One phenylalanine sits on a loop of the target and draws in side chains from several parts of the binder, so it is a good place to start reading this interface. The target is a PLAT domain-containing protein from Ostreidae, the oyster family, and the sequence here may be one domain of it. The binder is a nanobody. Every structure and every outcome below is computed by a prediction model; no experiment has tested any of them.

Target: MAIFHIKVTTGKKFGGSTQANVYIVLYGEQGSSGRIQLRNMASDSRDDENFQLGQTDEFIIESKDIGNLQKINIGHDNMEAGVESADWFLEKVEVTCPHDNASWQFPCNDWLAMDKGDGRIDRDLYPQPF
Starting nanobody: QVQLVESGGSLVQPGGSLRLSCAASGRTSNIKEVGWFRQAPGKEREFVAAIRWISGITNYADSAKGRFTLSRDNTKNTVYLQMNSLKPDDTAVYYCAALAKYRDGGDIYDEIYWGQGTQVTVSS

This is the structural model for those sequences.
Amino acid sequence: MAIFHIKVTTGKKFGGSTQANVYIVLYGEQGSSGRIQLRNMASDSRDDENFQLGQTDEFIIESKDIGNLQKINIGHDNMEAGVESADWFLEKVEVTCPHDNASWQFPCNDWLAMDKGDGRIDRDLYPQPF
Amino acid sequence: QVQLVESGGSLVQPGGSLRLSCAASGRTSNIKEVGWFRQAPGKEREFVAAIRWISGITNYADSAKGRFTLSRDNTKNTVYLQMNSLKPDDTAVYYCAALAKYRDGGDIYDEIYWGQGTQVTVSS
């Protein structure tokens, strides 16, 4: 089993905060993590405080050993609550595996929204140099 | 359909405090989020703080955390930005912005409304 620390940064684009459920899949050399919802594990944190404009949120996920990451898929379910928007402007995702002393950066700088950008609510991202 | 009027911008000494107001009128029931942005001469407009209209959750740029407080008056459709421990780097025109969401023929779209801005000057 491997532990991954996931940092998700929502961009500073006004209107880019989301209240939708956010999901990630980690793809490694030896398989994938499966689809995992990014939720706070701490009992005093509220899920509705995540994915806000200019904010970096940190999550811890557990998966089988999948080797070095080759890509991720990140997205949301486009669920809306009242007039609040599900549209999300994602700056980047950063993944760390402390056991292996490995880190990856996945820039996005684009919308995950049905009515903006390319109209997709999920996206494959590939690691880039820091 | 949404009109924003900022007020409270002034000249203040370093270390001082200032309270900005943004009054929203018109179709305020469609507002999803209200934010403050600022623009110094020669720089791009940058995010300062935002509040989600329904939930009341606030978030702040790193430069504002610990010094600025955003709040909403539920009875007046007004948000306030309390700015403490002001520095010369805070000198800028401060803009209020509102994100509103509309339906038109089954389509959902967002509109962003901007106020005219209010000048904040922190003299060294």
């Amino acid at each position: 089993m491997a532990i991954f620390h996931i940092k998700v940064t929502t961009g500073k684009k006004f209107g880019g905060s989301t209240q939708a459920n956010v999901y990630i899949v980690l793809y490694g050399e030896q398989g994938s993590s499966g689809r995992i919802q990014l939720r706070n594990m701490a009992s005093d944190s509220r899920d509705d405080e995540n994915f806000q404009l200019g904010q970096t949120d940190e999550f811890i996920i557990e998966s089988k050993d999948i080797g070095n990451l080759q890509k991720i898929n990140i997205g949301h379910d486009n669920m809306e609550a009242g007039v609040e928007s599900a549209d999300w402007f994602l700056e980047k995702v950063e993944v760390t595996c402390p056991h292996d002393n490995a880190s990856w950066q996945f820039p996005c700088n684009d919308w995950l929204a049905m009515d903006k950008g390319d109209g997709r609510i999920d996206r494959d991202l590939y690691p880039q140099p820091f | 359909q949404v009109q924003l009027v900022e007020s409270g911008g002034s000249l203040v000494q370093p270390g001082g405090s200032l309270r900005l107001s943004c009054a929203a009128s018109g179709r305020t029931s469609n507002i999803k989020e209200v934010g403050w942005f600022r623009q110094a001469p020669g720089k791009e407009r940058e995010f300062v703080a935002a509040i989600r209209w329904i939930s009341g959750i606030t978030n702040y740029a790193d430069s504002a955390k610990g010094r600025f407080t955003l709040s909403r008056d539920n009875t007046k459709n007004t948000v306030y930005l309390q700015m403490n421990s002001l520095k010369p780097d805070d000198t800028a025109v401060y803009y209020c912005a509102a994100l509103a969401k509309y339906r038109d023929g089954g389509d959902i779209y967002d509109e962003i409304y901007w106020g005219q801005g209010t000048q904040v000057t922190v003299s060294s």

Residues are counted straight along each chain, not by an antibody scheme. The phenylalanine is the target's Phe14. In the starting design it meets the binder's Glu33, Phe37, Ala97, Leu99 and Ile112. Nearby lie the target's Val83, the acidic Glu80, Glu84 and Asp87, and the basic Lys116. Each mutant below is compared with the best design so far, which at first is the starting nanobody.

Q: I'd be much obliged if you could tell me whether Ile54 to Asn, in CDR2, improves the predicted affinity of this binder for the target.

A: No, predicted affinity is steady, and the starting design stays the best so far. Ile54 rests against the target's Val83, and Asn54 does too. That shared contact probably explains the small effect, even though a greasy side chain gives way to a polar one.

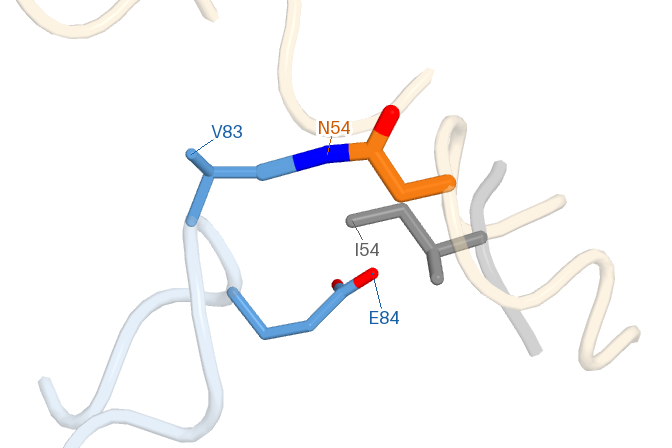
Ile54 to Asn beside the target's Val83 and Glu84, with the old side chain in gray, the new one in orange and the target in blue. Only one of the repeated predictions is pictured each time, with dashes for its possible hydrogen bonds; the text counts only contacts that most of the models share.

Q: I'd be very thankful if you could tell me whether the Lys101 to Tyr variant, in CDR3, is predicted to lose or gain affinity relative to the best design so far.

A: It is predicted to lose affinity, so Lys101 stays. Lys101 only grazes the target's Glu80 and Ser85, and the model gives no trustworthy position for Tyr101. A likely reason is charge: lysine is positive near an acidic residue, and tyrosine is neutral.

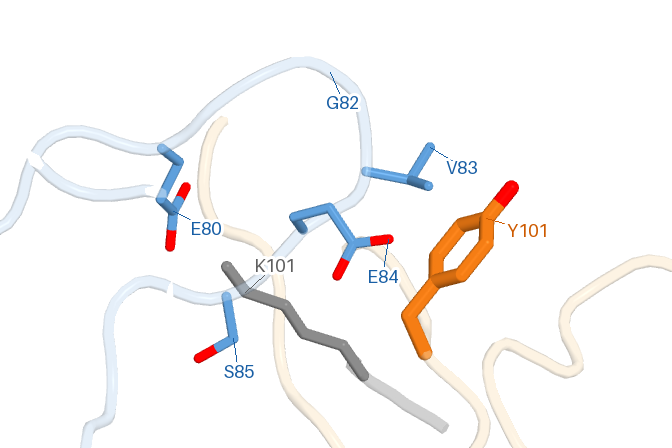
Lys101 to Tyr near the target's Glu80, Gly82, Val83, Glu84 and Ser85.

Q: Is this binder improved by Arg52 to Pro in CDR2 together with Asp110 to Thr in CDR3?

A: It appears not; predicted binding worsens, and neither edit is kept. Arg52 lies against the target's Gln19. Asp110 forms a salt bridge with Lys116 but also sits close to Asp87, which carries the same charge. The mutant's contacts cannot be read with confidence. Proline and threonine cannot make that salt bridge or replace arginine's charge, a plausible cost, but the two edits cannot be told apart.

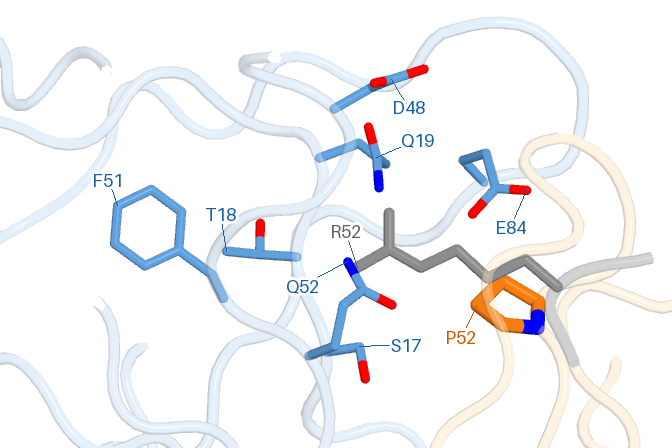
Arg52 to Pro near the target's Ser17, Thr18, Gln19, Asp48, Phe51, Gln52 and Glu84.

Q: I'd be much obliged if you could tell me whether Thr58 to Leu, Asp110 to Pro and Ile112 to Leu together improve the predicted affinity of this binder.

A: No, predicted affinity drops, and the best design so far is unchanged. Thr58, in CDR2, has no steady contact with the target. In CDR3, Asp110 pairs with the target's Lys116 and Ile112 lies on Phe14. Proline cannot keep the charge pairing, which may contribute, but the new side chains are not reliably placed and the blame cannot be divided.

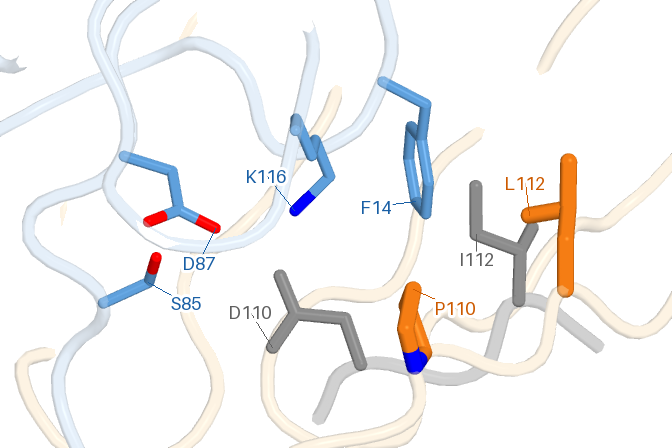
Asp110 to Pro and Ile112 to Leu near the target's Phe14, Ser85, Asp87 and Lys116.

Q: I'd be very thankful if you could tell me whether the variant with Ser29 to Phe in CDR1 and Ala98 to Trp in CDR3 is predicted to lose or gain affinity relative to the best design so far.

A: Neither gain nor loss is predicted, and the edits are not carried forward. Position 29 has no steady contact with the target before or after. Position 98 meets Phe14 only lightly, as alanine or as tryptophan. Extra aromatic bulk probably does little where it finds no new contact.

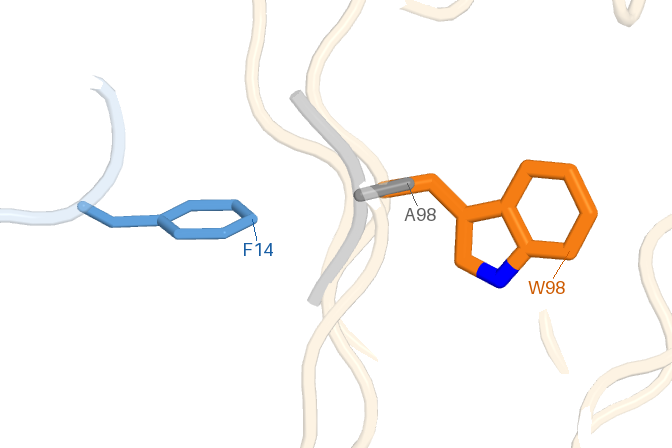
Ala98 to Trp beside the target's Phe14.

Q: Is this binder improved by Glu33 to Asp in CDR1 together with Ile112 to Asp in CDR3?

A: It appears not; predicted binding worsens, and both original residues stay. Glu33 and Ile112 each lie against the target's Phe14, while the mutant's contacts are too uncertain to read. Asp112 puts a charge where a greasy side chain met an aromatic ring, a likely cost, though the pair is never separated.

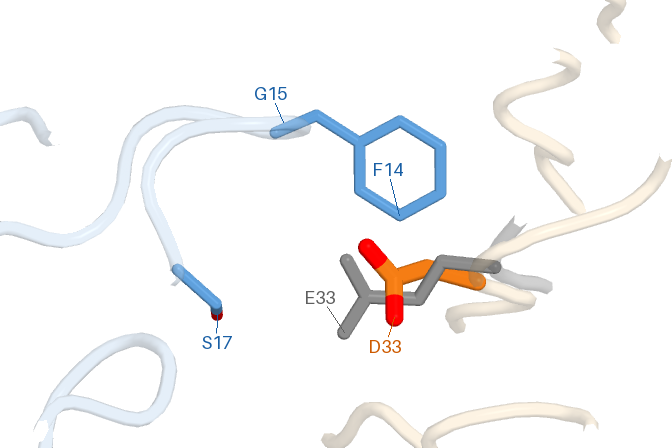
Glu33 to Asp near the target's Phe14, Gly15 and Ser17.

Q: I'd be much obliged if you could tell me whether Tyr109 to Phe, in CDR3, improves the predicted affinity of this binder for the target.

A: No, predicted affinity is steady, and Tyr109 stays. It has only a glancing contact with the target's Asp115, and Phe109 has no steady one. The edit removes just a hydroxyl, which seems to matter little here.

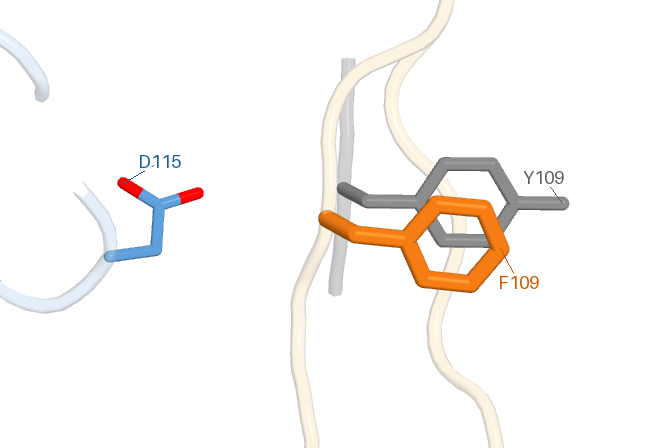
Tyr109 to Phe beside the target's Asp115.

Q: I'd be very thankful if you could tell me whether the variant with Lys32 to Arg in CDR1 and Ala98 to Ile in CDR3 is predicted to lose or gain affinity relative to the best design so far.

A: It is predicted to gain affinity, and it becomes the best design so far. Lys32 lies on the target's Val83; Arg32 does the same and adds a hydrogen bond to that residue's backbone. Ile98 touches Phe14 as lightly as Ala98 did. The new hydrogen bond may help, but the edits arrive together, so neither takes the credit.

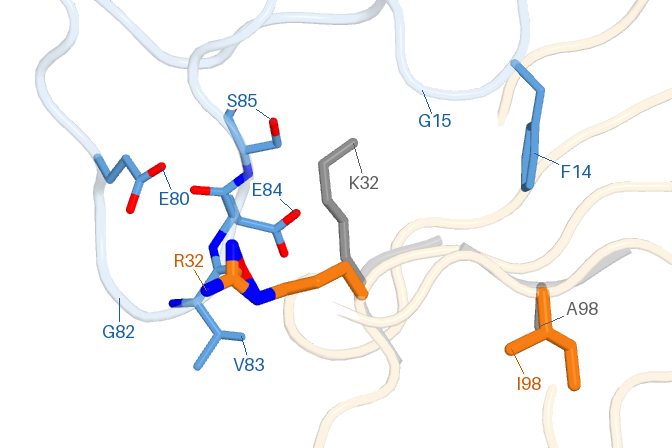
Lys32 to Arg and Ala98 to Ile near the target's Phe14, Gly15, Glu80, Gly82, Val83, Glu84 and Ser85.

Q: Is this binder improved by Ile54 to Trp in CDR2?

A: It appears not; nothing changes in the prediction, and Ile54 stays. Both side chains lie against the target's Val83. The larger aromatic ring seems to fit there without adding anything useful.

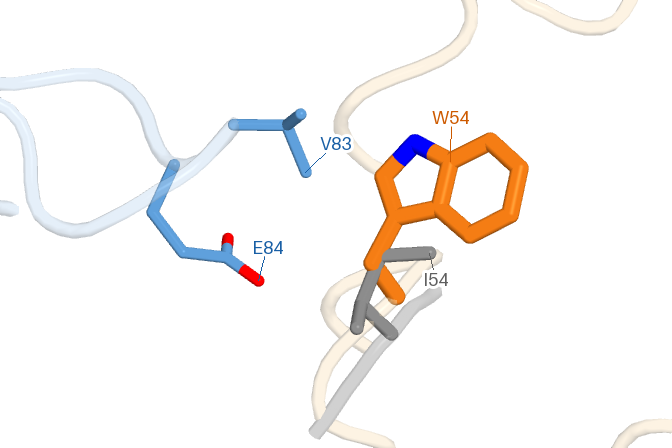
Ile54 to Trp beside the target's Val83 and Glu84.

Q: I'd be much obliged if you could tell me whether Asp110 to Ser, in CDR3, improves the predicted affinity of this binder for the target.

A: Yes, predicted affinity improves by a large margin, and this mutant becomes the best design so far. Asp110 has its salt bridge with the target's Lys116 but also sits near the like-charged Asp87. Ser110 gives up the salt bridge and hydrogen-bonds to Asp115 and Lys116, with a backbone hydrogen bond to Asp115 as well. Relief from the like charge is a probable reason. Contacts shift elsewhere too: Arg52 now reaches the backbone of Asp48, and Ile54's backbone bonds to Glu84.

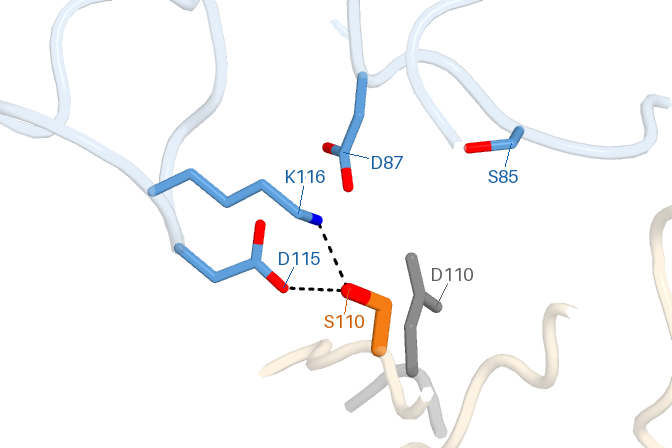
Asp110 to Ser near the target's Ser85, Asp87, Asp115 and Lys116.

Q: I'd be very thankful if you could tell me whether the variant with Arg32 to Asn, Glu33 to Tyr and Gly56 to Asn is predicted to lose or gain affinity relative to the best design so far.

A: It is predicted to lose a great deal of affinity, so none of the edits is kept. In CDR1, Arg32 now lies on the target's Glu84, while Glu33 meets Phe14 and hydrogen-bonds to Ser17. Gly56, in CDR2, just brushes Glu84. Losing arginine's positive charge beside Glu84 probably hurts, but the mutant's contacts are unclear and the three edits are inseparable.

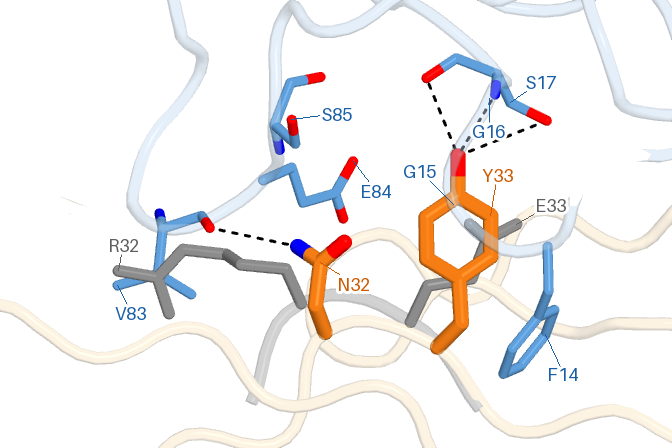
Glu33 to Tyr and Arg32 to Asn near the target's Phe14, Gly15, Gly16, Ser17, Val83, Glu84 and Ser85.

Q: Is this binder improved by Ile54 to Leu in CDR2 with Leu99 to Ile and Ile112 to Val in CDR3?

A: It appears not; predicted binding worsens sharply, and the best design so far stands. Ile54 touches the target's Val83 and Glu84, Leu99 touches Phe14 and Gly15, and Ile112 touches Phe14. All three replacements are greasy like the originals, and none is confidently placed, so the contacts do not explain the size of the loss.

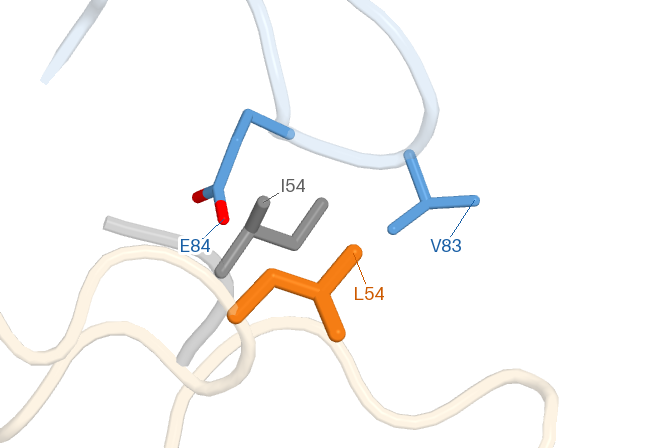
Ile54 to Leu beside the target's Val83 and Glu84.

Q: I'd be much obliged if you could tell me whether Ile98 to Ala, in CDR3, improves the predicted affinity of this binder for the target.

A: No, predicted affinity drops steeply, and Ile98 stays. Both side chains touch the target's Phe14 only lightly. Elsewhere, Leu99 loses its contact with Gly15, and Arg52 trades the backbone of Asp48 for Ser17. These shifts do not account for so large a loss.

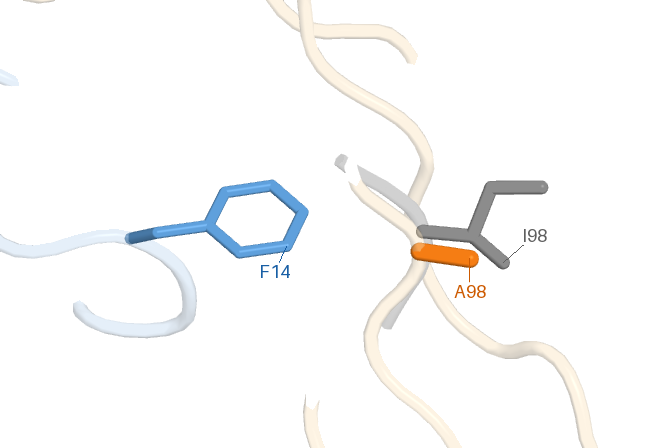
Ile98 to Ala beside the target's Phe14.

Q: I'd be very thankful if you could tell me whether the Ile54 to Ser variant, in CDR2, is predicted to lose or gain affinity relative to the best design so far.

A: It is predicted to lose a great deal of affinity, and Ile54 stays. Ser54 still meets the target's Val83 but loses the contact with Glu84 and the backbone hydrogen bond to it. Serine's small size is a possible reason, since the larger Asn and Trp cost nothing in earlier versions of the design.

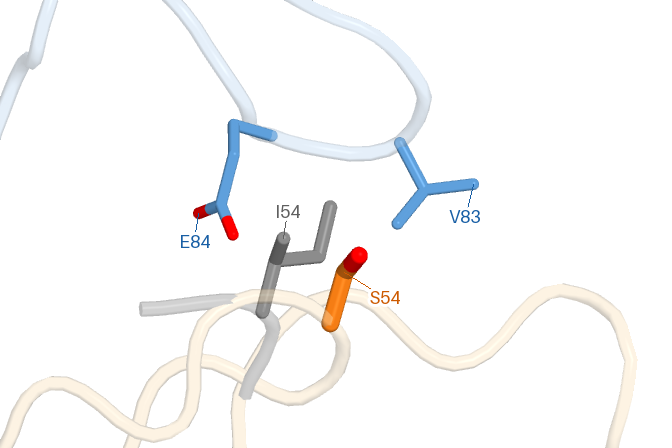
Ile54 to Ser beside the target's Val83 and Glu84.

Q: Is this binder improved by Ile98 to Ala together with Leu99 to Tyr, both in CDR3?

A: It appears not; predicted binding holds about level, and the pair is not carried forward. Leu99 lies on the target's Phe14 and Gly15. Tyr99 keeps both, reaches Lys116, and hydrogen-bonds to Asp87 and Lys116. Because Ile98 to Ala alone is predicted to be so costly, Tyr99 probably offsets that loss.

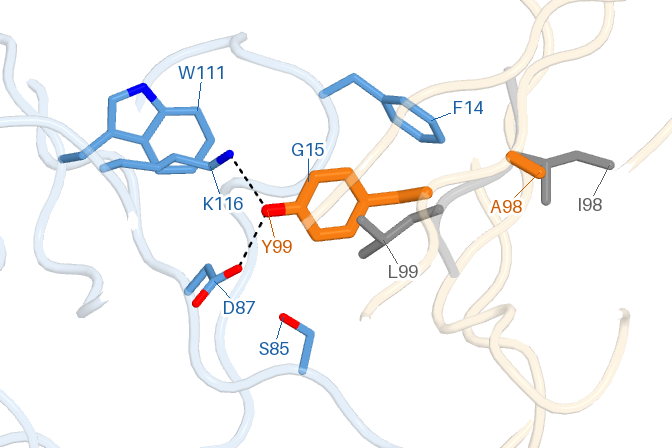
Leu99 to Tyr and Ile98 to Ala near the target's Phe14, Gly15, Ser85, Asp87, Trp111 and Lys116.

Q: I'd be much obliged if you could tell me whether Arg32 to Glu, Glu33 to Leu and Thr58 to Tyr together improve the predicted affinity of this binder.

A: No, predicted affinity falls a long way, and all three original residues stay. Arg32 lies on the target's Glu84, Glu33 meets Phe14 and Ser17, and Thr58 grazes Gln52. Glu32 would set a negative charge near another one, a likely penalty. The mutant's contacts are uncertain, though, and the edits cannot be weighed singly.

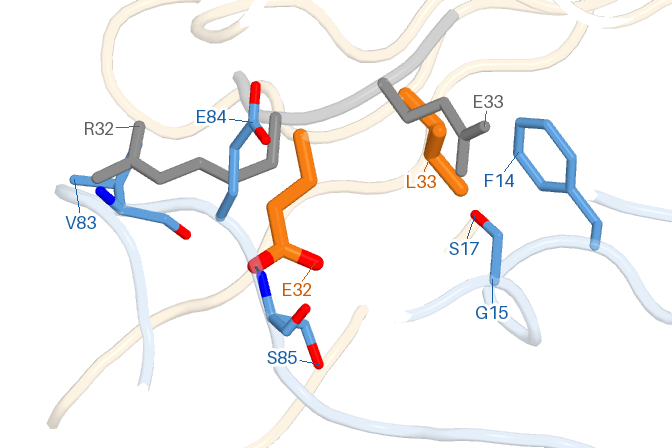
Arg32 to Glu and Glu33 to Leu near the target's Phe14, Gly15, Ser17, Val83, Glu84 and Ser85.

Q: I'd be very thankful if you could tell me whether the variant with Ala97 to Gly, Leu99 to Tyr and Ile108 to Leu, all in CDR3, is predicted to lose or gain affinity relative to the best design so far.

A: It is predicted to gain affinity, and it becomes the best design so far. Tyr99 again keeps the target's Phe14 and Gly15 while adding Lys116 and hydrogen bonds to Asp87 and Lys116. Gly97 touches Phe14 less than Ala97 did, and position 108 still grazes Glu80 and Asp115. Tyrosine's polar, aromatic side chain is the likeliest help, though no mutant tests it alone.

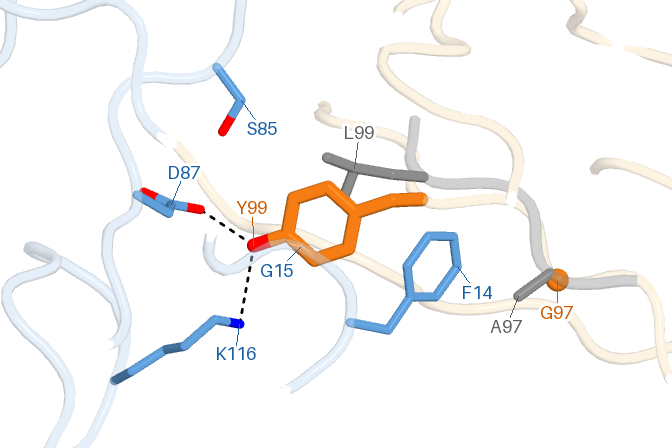
Leu99 to Tyr and Ala97 to Gly near the target's Phe14, Gly15, Ser85, Asp87 and Lys116.

Q: Is this binder improved by Ile54 to Asn in CDR2?

A: It appears not; nothing much changes in the prediction, and Ile54 stays. Asn54 keeps the contact with the target's Val83, while the neighboring Ser55 loses a hydrogen bond to Glu84. The lasting contact with Val83 may be what keeps the mutant level.

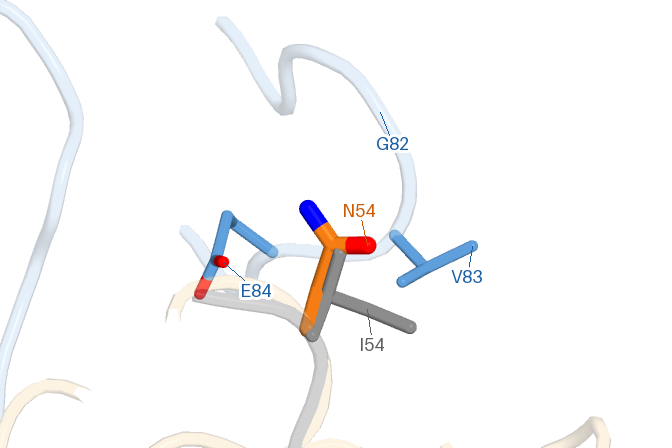
Ile54 to Asn near the target's Gly82, Val83 and Glu84.

The overall best is therefore the mutant with Arg32, Gly97, Ile98, Tyr99, Leu108 and Ser110, predicted to bind far better than the starting nanobody.

Best design: QVQLVESGGSLVQPGGSLRLSCAASGRTSNIREVGWFRQAPGKEREFVAAIRWISGITNYADSAKGRFTLSRDNTKNTVYLQMNSLKPDDTAVYYCGIYAKYRDGGDLYSEIYWGQGTQVTVSS

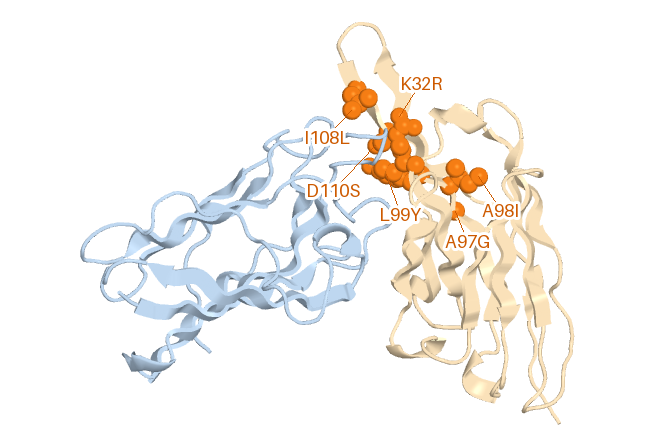
The whole final complex, with the target in pale blue, the binder in pale orange and the side chains that differ from the start as orange spheres.

What does this target want from a binder? Around the target's Phe14, the predictions favor a greasy residue at 112 and Glu at 33; every replacement tried at either position loses, though always in company. At 99 they favor Tyr, which can lie on Phe14 and also hydrogen-bond to Asp87 and Lys116. Ile at 98 looks valuable beside Leu99, for reasons the contacts leave open.

Near the acidic residues, positive charge is favored: Arg at 32 and Lys at 101, which in the best design forms salt bridges with Glu80 and Asp87. At 110, a small polar Ser is strongly favored over Asp; Thr and Pro fare poorly there, but only alongside other edits. Position 54 accepts Ile, Asn or Trp against Val83, while Ser looks too small. Positions 29 and 109 seem to matter little. The predictions advise against adding negative charge near Glu84 or Asp87, and against placing a charge at 112.